Nanobody variants against a GntR family transcriptional regulator

The target is a GntR family transcriptional regulator from Alcanivoracaceae.

Target sequence: MMTLDDFEIHDISAFPVVRFFPASLPEGYALRWEEEMNALIAQPEPFVVLLGNAEVAQETHQDRKRRTLWLKRNRDALARACKGMVGVQPNAAKRLVMQTQSAALAGLFNVPLRIVASVEEAERLGRVFLSE

Starting nanobody, numbered sequentially rather than by an antibody scheme: EVQLVESGGGVVQPGRSLRLSCAASGFPISKHSMHWVRQAPGKGLEWIGNIFTAGATKYNPSLKSLVTISRDDSTNTLYLQMNSLRAEDTAIYYCAKLRMRGGEVVINDPGNYWGKGTLVTVSS

The predicted pose of the binder on its target:
């Protein structure tokens, strides 16, 4: 059974606020990402995900396929366990674009998705999602 | 008891290859992020790379073309393959069990363990 001490891809040090900041992740990361997500949706405490700026992350076609298939397979379980996702984009122009796109993406994740300017704002909004 | 014992160091000519080994005991290396780190004379620590629990590898960009990290779970052994060695690769090479969080090393984590190191000297 995976414990909080076992997580490598997600930063769960402030659980139930989970950080996914993929800038430093290797090719092939999605296999471990999937194992960690399975552990998150299997445990009883609701959580939120903060999504960092991923501009430098290297994601292969296989990584994307694995992540997409997992999301399709687990939409309902994720929606019950995850109270929301909050993206962090400090650049105002990029943030406006992402906010416009977020409604189109909401169906894929089946959870609330918001884009904010800072990690501090994302943590506050994540706590609001957890309280609802 | 956790132990990490590096071996395979020594004197090697420039341009040659060398494979270092790290024998781990007291824990399964397949369940932890395992790292290679080196320290050249008079310099600070330089992270070389790691292998994640699922087998993906990540390398210091400045060393990526030189090195390959692998492991053998059946012998609980971590490997560092180094190619086209240069004089600046002279260093003490350490095997380490380091906590990863969000794809980043947690340097001061109390669960981190370091081997004693093995010296590689690249010299004519």
């Amino acid at each position: 059974m995976m414990t909080l001490d076992d997580f490598e891809i997600h930063d769960i040090s402030a659980f139930p606020v989970v950080r996914f900041f993929p800038a430093s992740l290797p090719e092939g990361y999605a296999l471990r990402w999937e194992e960690e997500m399975n552990a998150l949706i299997a445990q009883p405490e609701p959580f939120v995900v903060l999504l960092g700026n991923a501009e430098v992350a290297q994601e292969t076609h296989q990584d994307r396929k694995r992540r997409t298939l997992w999301l399709k397979r687990n939409r309902d379980a994720l929606a019950r366990a995850c109270k929301g996702m909050v993206g962090v984009q400090p650049n105002a122009a990029k943030r406006l674009v992402m906010q416009t796109q977020s409604a189109a993406l909401a169906g894929l994740f089946n959870v609330p998705l918001r884009i904010v300017a800072s990690v501090e704002e994302a943590e506050r909004l994540g706590r609001v999602f957890l309280s609802e | 008891e956790v132990q990490l014992v590096e071996s395979g160091g020594g004197v090697v000519q420039p341009g040659r290859s060398l494979r270092l080994s790290c024998a781990a005991s007291g824990f399964p290396i397949s369940k932890h992020s395992m790292h290679w780190v080196r320290q050249a004379p008079g310099k600070g620590l330089e992270w070389i790379g790691n292998i994640f629990t699922a087998g993906a590898t990540k390398y210091n960009p400045s060393l990526k073309s030189l090195v390959t990290i692998s492991r053998d779970d059946s012998t609980n052994t971590l490997y560092l393959q180094m190619n086209s060695l240069r004089a600046e690769d002279t260093a003490i090479y350490y095997c380490a069990k380091l906590r990863m969080r969000g794809g980043e090393v947690v340097i001061n984590d109390p669960g981190n363990y370091w081997g004693k190191g093995t010296l590689v000297t690249v010299s004519s």

All structures and effects described here come from computation, and none has been measured in an experiment.

1. F52L, in CDR2, is predicted to impair binding relative to the starting design, which is the initial reference. The binder's Phe52 rests against Glu8 and Pro26, which belong to two different target loops. The leucine variant cannot be placed reliably on the target, so its contacts are unknown. A reasonable inference is that the broad aromatic ring spans those loops better than a smaller, branched side chain.

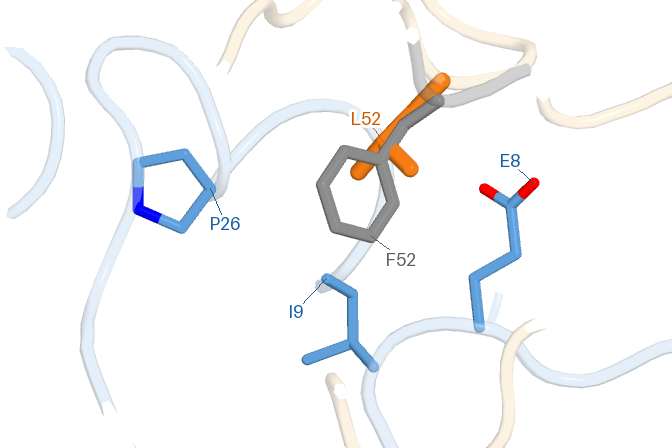
F52L near target Glu8, Ile9 and Pro26, with the old side chain in gray, the new one in orange and the target's residues in blue. These views use one predicted model apiece and draw its polar contacts as dashes; a bond that most other predictions lack is treated as absent in the text.

2. With R99Y, in CDR3, the modelled interaction gets weaker. The binder's Arg99 lies against target Asp5, while the tyrosine variant yields no dependable structure of the complex. A flexible, positively charged side chain probably suits this acidic stretch of helix better than a neutral ring, and arginine stays.

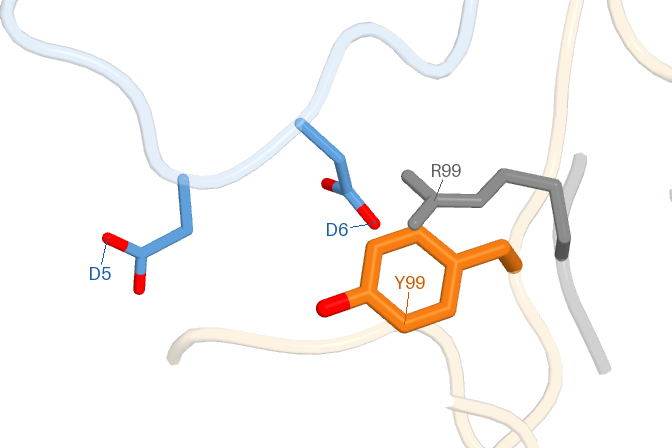
R99Y beside Asp5 and Asp6 of the target.

3. T57K, in CDR2, is expected to enhance affinity, and this variant becomes the reference. Threonine and lysine both only graze target Pro26, so the direct contacts do not explain the gain.

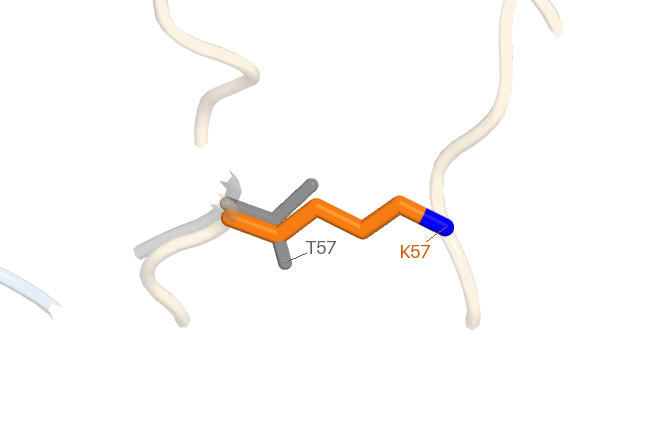
The T57K change, with no target residue close enough to be drawn.

4. The M100Y variant, altered in CDR3, is predicted to bind far worse. The binder's Met100 sits against target Glu8, and with tyrosine there is no trustworthy arrangement of the two proteins. Methionine is slim and can bend around its neighbours, so a rigid ring may fit poorly among the binder residues gathered around this glutamate.

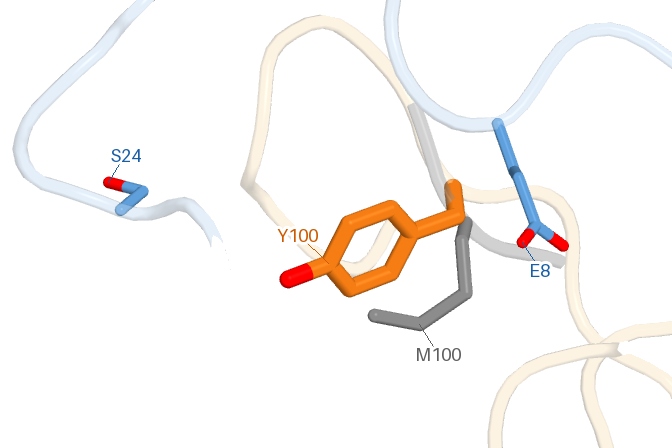
M100Y with target Glu8 and Ser24.

5. K58H, in CDR2, is expected to reduce affinity sharply. In the reference, Lys58 donates a hydrogen bond to the backbone of target Ser24. The histidine variant's placement is too uncertain to read contacts from, but a shorter, mostly neutral side chain would plausibly struggle to reach the same backbone oxygen.

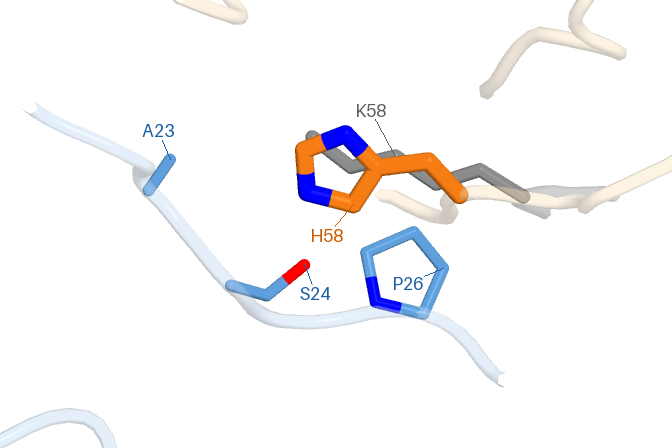
K58H alongside Ala23, Ser24 and Pro26 of the target.

6. M100R makes the modelled interaction much weaker. The methionine that lies against target Glu8 is replaced by a possible salt-bridge partner, yet no reliable complex emerges. Taken with the tyrosine result, this suggests that binder position 100 needs a moderately sized, nonpolar side chain, even though its neighbour on the target is acidic.

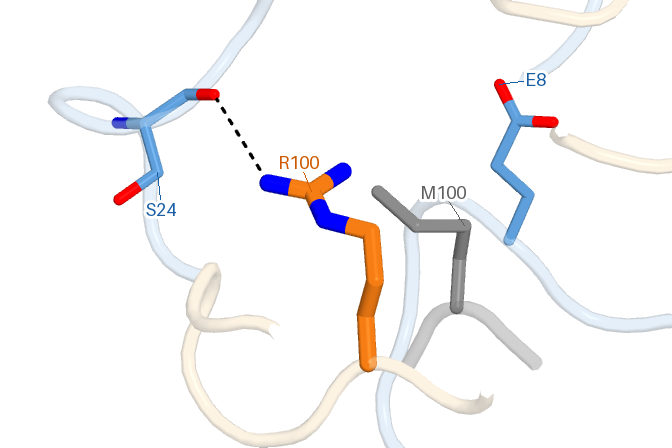
M100R near the target's Glu8 and Ser24.

7. E104F, in CDR3, leaves predicted binding about the same. The binder's Glu104 forms a hydrogen bond with target Ser24, whereas phenylalanine settles against target Phe21 and Ser24. The new packing may simply offset the lost polar contact. The reference keeps its glutamate.

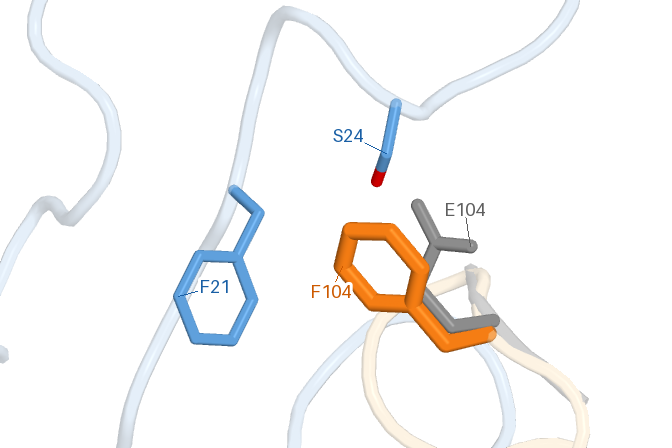
E104F with Phe21 and Ser24 of the target.

8. R99K and N108D, both in CDR3, together have little effect on expected affinity. Arg99 in the current reference lies against target Asp5, forms a salt bridge with it and hydrogen-bonds to its backbone. Lysine keeps only the backbone bond, and binder position 108 has no lasting contact as either asparagine or aspartate. The salt bridge may therefore be dispensable, although the two changes could mask each other. Neither is carried forward.

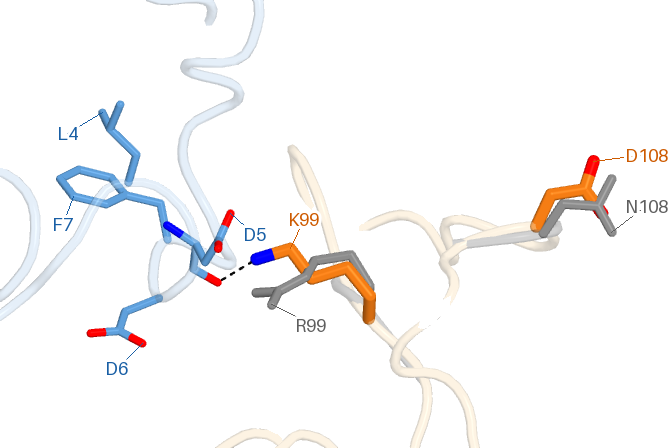
R99K and N108D, shown with target Leu4, Asp5, Asp6 and Phe7.

9. Combining S33G in CDR1 with A54V in CDR2 is predicted to impair binding. The binder's Ser33 only brushes target Glu8 in the reference, while glycine makes a hydrogen bond to it through its backbone. Valine at binder position 54 meets target Leu31 and Arg32, just as alanine does. These contacts show no obvious loss. Extra flexibility from glycine or an awkward fit of the branched valine could be responsible, but the variant does not separate them.

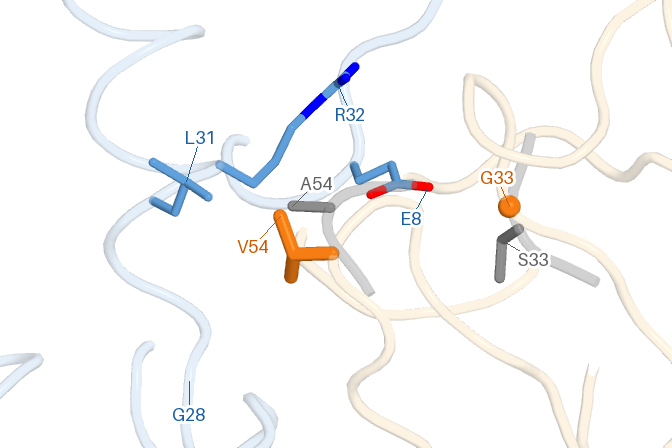
S33G and A54V with target Glu8, Gly28, Leu31 and Arg32.

10. The A54G variant is predicted to bind about as well as the reference, which stays in place. Removing the methyl group gives up the packing against target Leu31 and Arg32, leaving only faint contact with those residues and with target Glu8. Alanine's small patch of contact apparently contributes little.

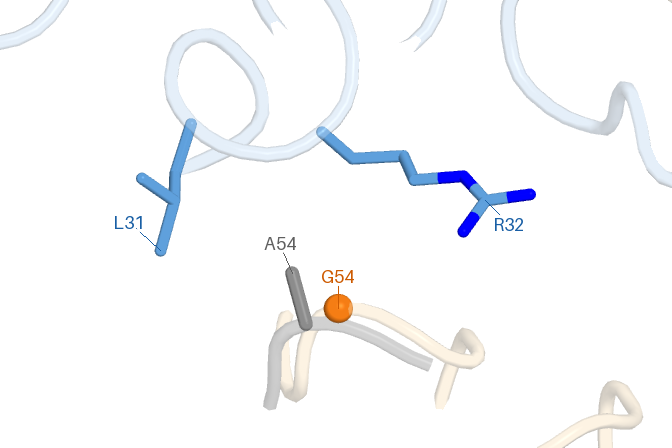
A54G next to the target's Leu31 and Arg32.

11. V105P, in CDR3, is predicted to improve binding greatly, and it joins Lys57 in the new reference. Neither valine nor proline makes a persistent contact with the target. Elsewhere, the binder's Arg101 loses its packing against target Ser13, and its Gly102 loses a backbone-to-backbone hydrogen bond with target Glu8, so the contacts do not account for the result. Proline restricts backbone rotation and might hold CDR3 in a favorable shape, but that is only an inference.

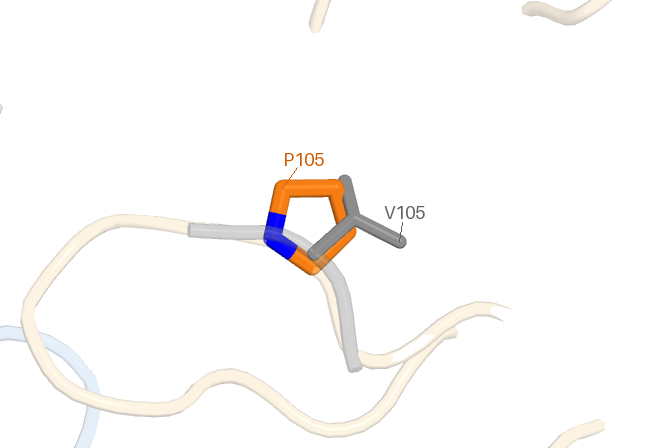
The V105P change, with no target residue near enough to appear.

12. With A56S and K58R together in CDR2, the modelled interaction gets weaker. The binder's Ala56 lies against target Pro26 and Gly28. Serine keeps the first contact, drops the second and adds a hydrogen bond to the backbone of target Glu27. Arginine at binder position 58 merely skims target Ser24, where lysine bonds to the backbone. Further away, binder Arg99 and Arg101 gain packing against target Asp5 and Ser13, respectively, while binder Ala54 loses target Leu31 and binder Glu104 loses its hydrogen bond to target Ser24. The losses seem to outweigh the gains, though neither change can be blamed alone.

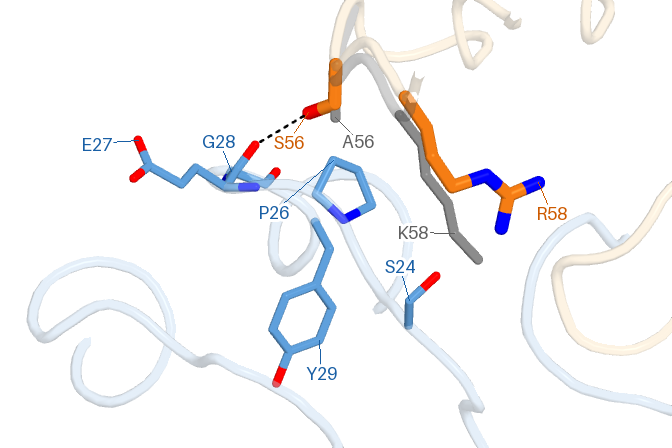
A56S and K58R beside target Ser24, Pro26, Glu27, Gly28 and Tyr29.

13. A54W paired with K57D, both in CDR2, is expected to enhance affinity, and both changes enter the reference. Where alanine touches target Leu31 and Arg32, tryptophan spreads across target Ile9, Pro26, Gly28, Tyr29 and Arg32 and hydrogen-bonds to the backbone of target Glu27. Aspartate at binder position 57 only grazes target Pro26, as lysine does. The binder's Phe52 trades target Ile9 for Leu25, its Arg99 and Arg101 gain packing against target Asp5 and Ser13, and its Glu104 stops resting against target Ser24. The indole, with its wide face and NH donor, is a plausible source of the gain, but the charge reversal at position 57 may also contribute.

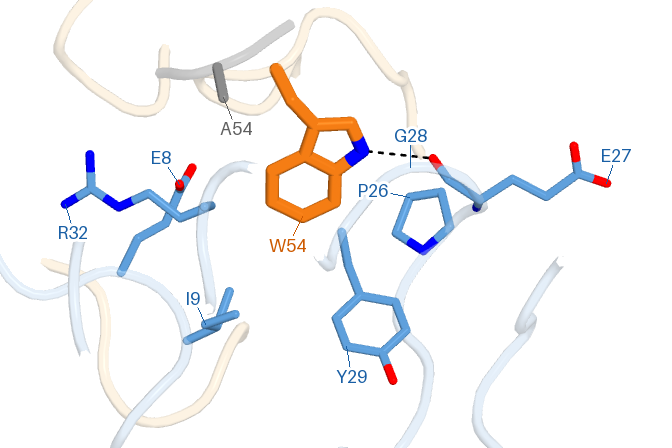
A54W among target Glu8, Ile9, Pro26, Glu27, Gly28, Tyr29 and Arg32.

14. The variant carrying W54Y and K58S is predicted to bind far worse. Tyrosine covers the same target residues as tryptophan but lacks the hydrogen bond to the backbone of target Glu27. The binder's Lys58 has only a light contact with target Ser24 in this reference, and serine has no steady contact at all. Packing also disappears between binder Ser33 and target Glu8, and between binder Phe52 and target Leu25 and Pro26. This suggests a wider loosening around CDR2, which either change or both could cause.

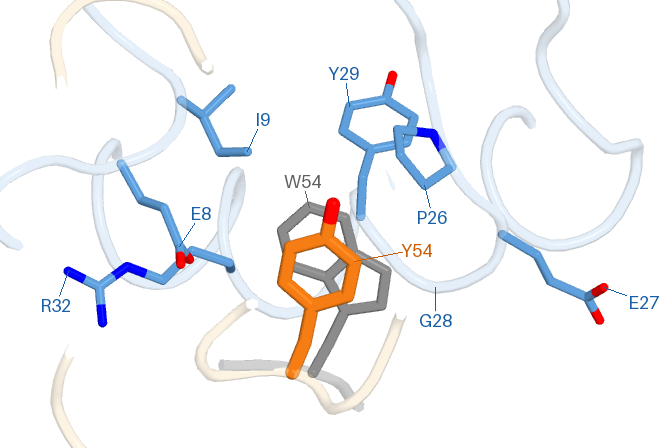
W54Y with target Glu8, Ile9, Pro26, Glu27, Gly28, Tyr29 and Arg32.

15. G102T, in CDR3, is expected to reduce affinity. The binder's Gly102 passes lightly over the target loop from Glu8 to Asp11. Threonine makes a backbone-to-backbone hydrogen bond with target Ile9 and lies against target Phe21 and Pro22, and binder His32 gains a hydrogen bond to target Asp6. In exchange, binder Phe52 loses target Leu25 and binder Arg99 loses its packing against target Asp5. A branched side chain may force this turn into a less favorable shape, at a cost the added contacts do not repay.

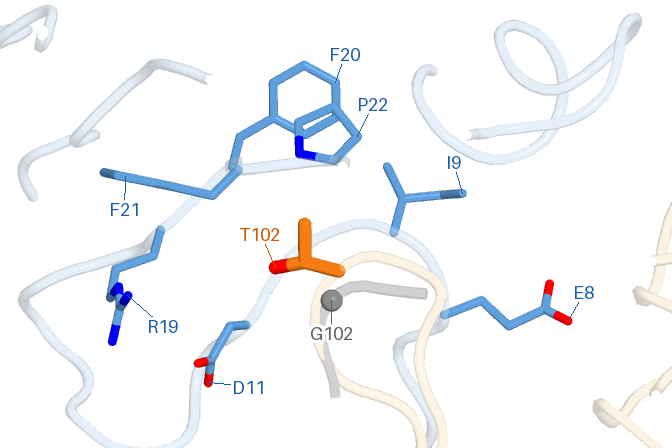
G102T near target Glu8, Ile9, Asp11 and the stretch from Arg19 to Pro22.

16. S33M is predicted to impair binding severely. In the present reference, Ser33 sits directly against target Glu8, and the methionine variant gives no dependable model of the complex. There is probably too little room for a long side chain beside the glutamate.

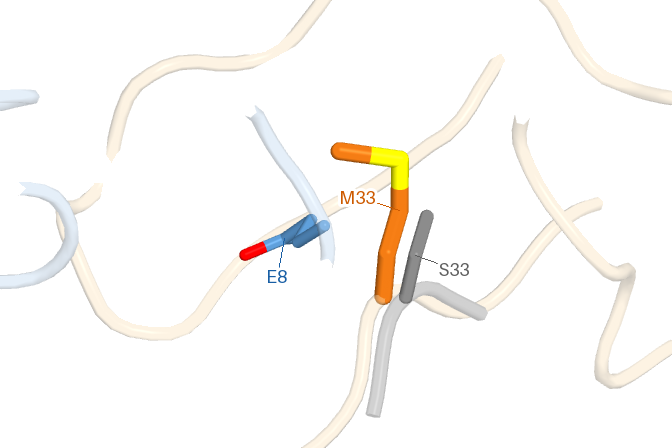
S33M beside target Glu8, with the variant laid onto the earlier design's pose.

17. After E104D, the modelled interaction is essentially unchanged, and the reference is retained. By this stage the binder's Glu104 has no stable contact with the target, and aspartate makes none either. Along with the earlier phenylalanine variant, this points to a tolerant position.

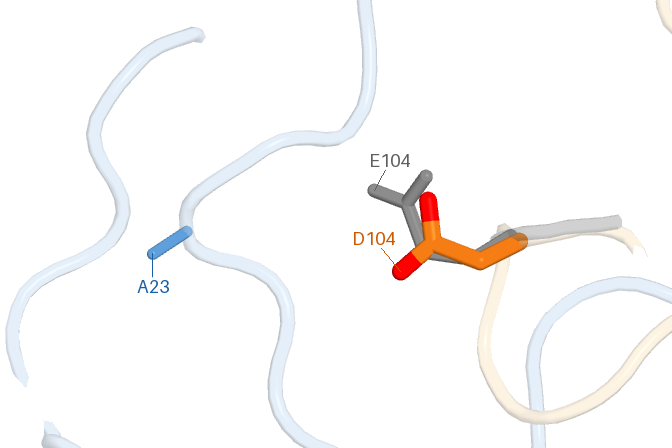
E104D with Ala23 of the target.

18. S33N is expected to reduce affinity greatly. Asparagine replaces serine's packing against target Glu8 with a hydrogen bond, and the binder's Trp54 gains contact with the same glutamate. Those contacts alone do not explain the drop. Since methionine also fares badly here, the likely problem is size, with a larger side chain disturbing how the glutamate sits among its other partners.

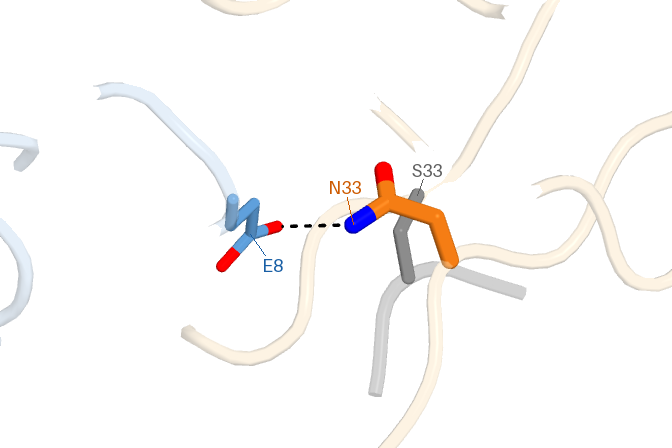
S33N next to the target's Glu8.

The best design overall is the reference from variant 13. It differs from the start by A54W, T57D and V105P, has a confidently modelled interface, and is predicted to bind far better than the starting nanobody.

Final sequence: EVQLVESGGGVVQPGRSLRLSCAASGFPISKHSMHWVRQAPGKGLEWIGNIFTWGADKYNPSLKSLVTISRDDSTNTLYLQMNSLRAEDTAIYYCAKLRMRGGEPVINDPGNYWGKGTLVTVSS

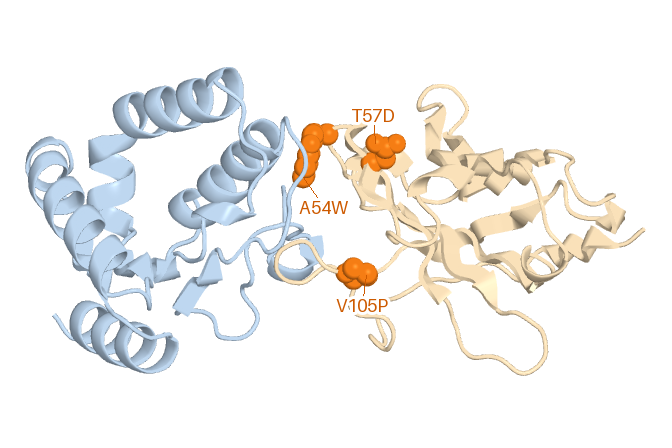
The whole final complex, with the target in pale blue, the binder in pale orange and the side chains that differ from the start as orange spheres.

The predictions favor a binder that closely surrounds target Glu8. The binder's Ser33, Phe52, Thr53 and Met100 all lie against it, while Thr53 and the backbone of Gly103 supply hydrogen bonds. The preferred residues around this centre are a small serine at binder position 33, an aromatic ring at 52, a flexible nonpolar methionine at 100 and glycine at 102. Binder positions 53 and 103 are never varied, so their importance rests on contacts alone.

Along the target stretch from Ser24 to Arg32, the favored combination on the binder is tryptophan at 54, offering broad packing and a hydrogen bond to the target backbone, with alanine at 56, aspartate at 57 and lysine at 58. Much of that evidence comes from paired changes. In CDR3, the predictions favor a positive side chain at 99 facing target Asp5 and, strongly, proline at 105 despite its lack of steady contact. The binder's Arg101 adds packing against target Asp11 and Ser13, while its position 104 accepts quite different side chains.

The changes to avoid on the binder, according to the predictions, are larger residues at 33, leucine at 52, histidine at 58, tyrosine at 99, tyrosine or arginine at 100 and threonine at 102. Near target Glu8, preserving the close fit appears to matter more than adding a hydrogen bond or a complementary charge.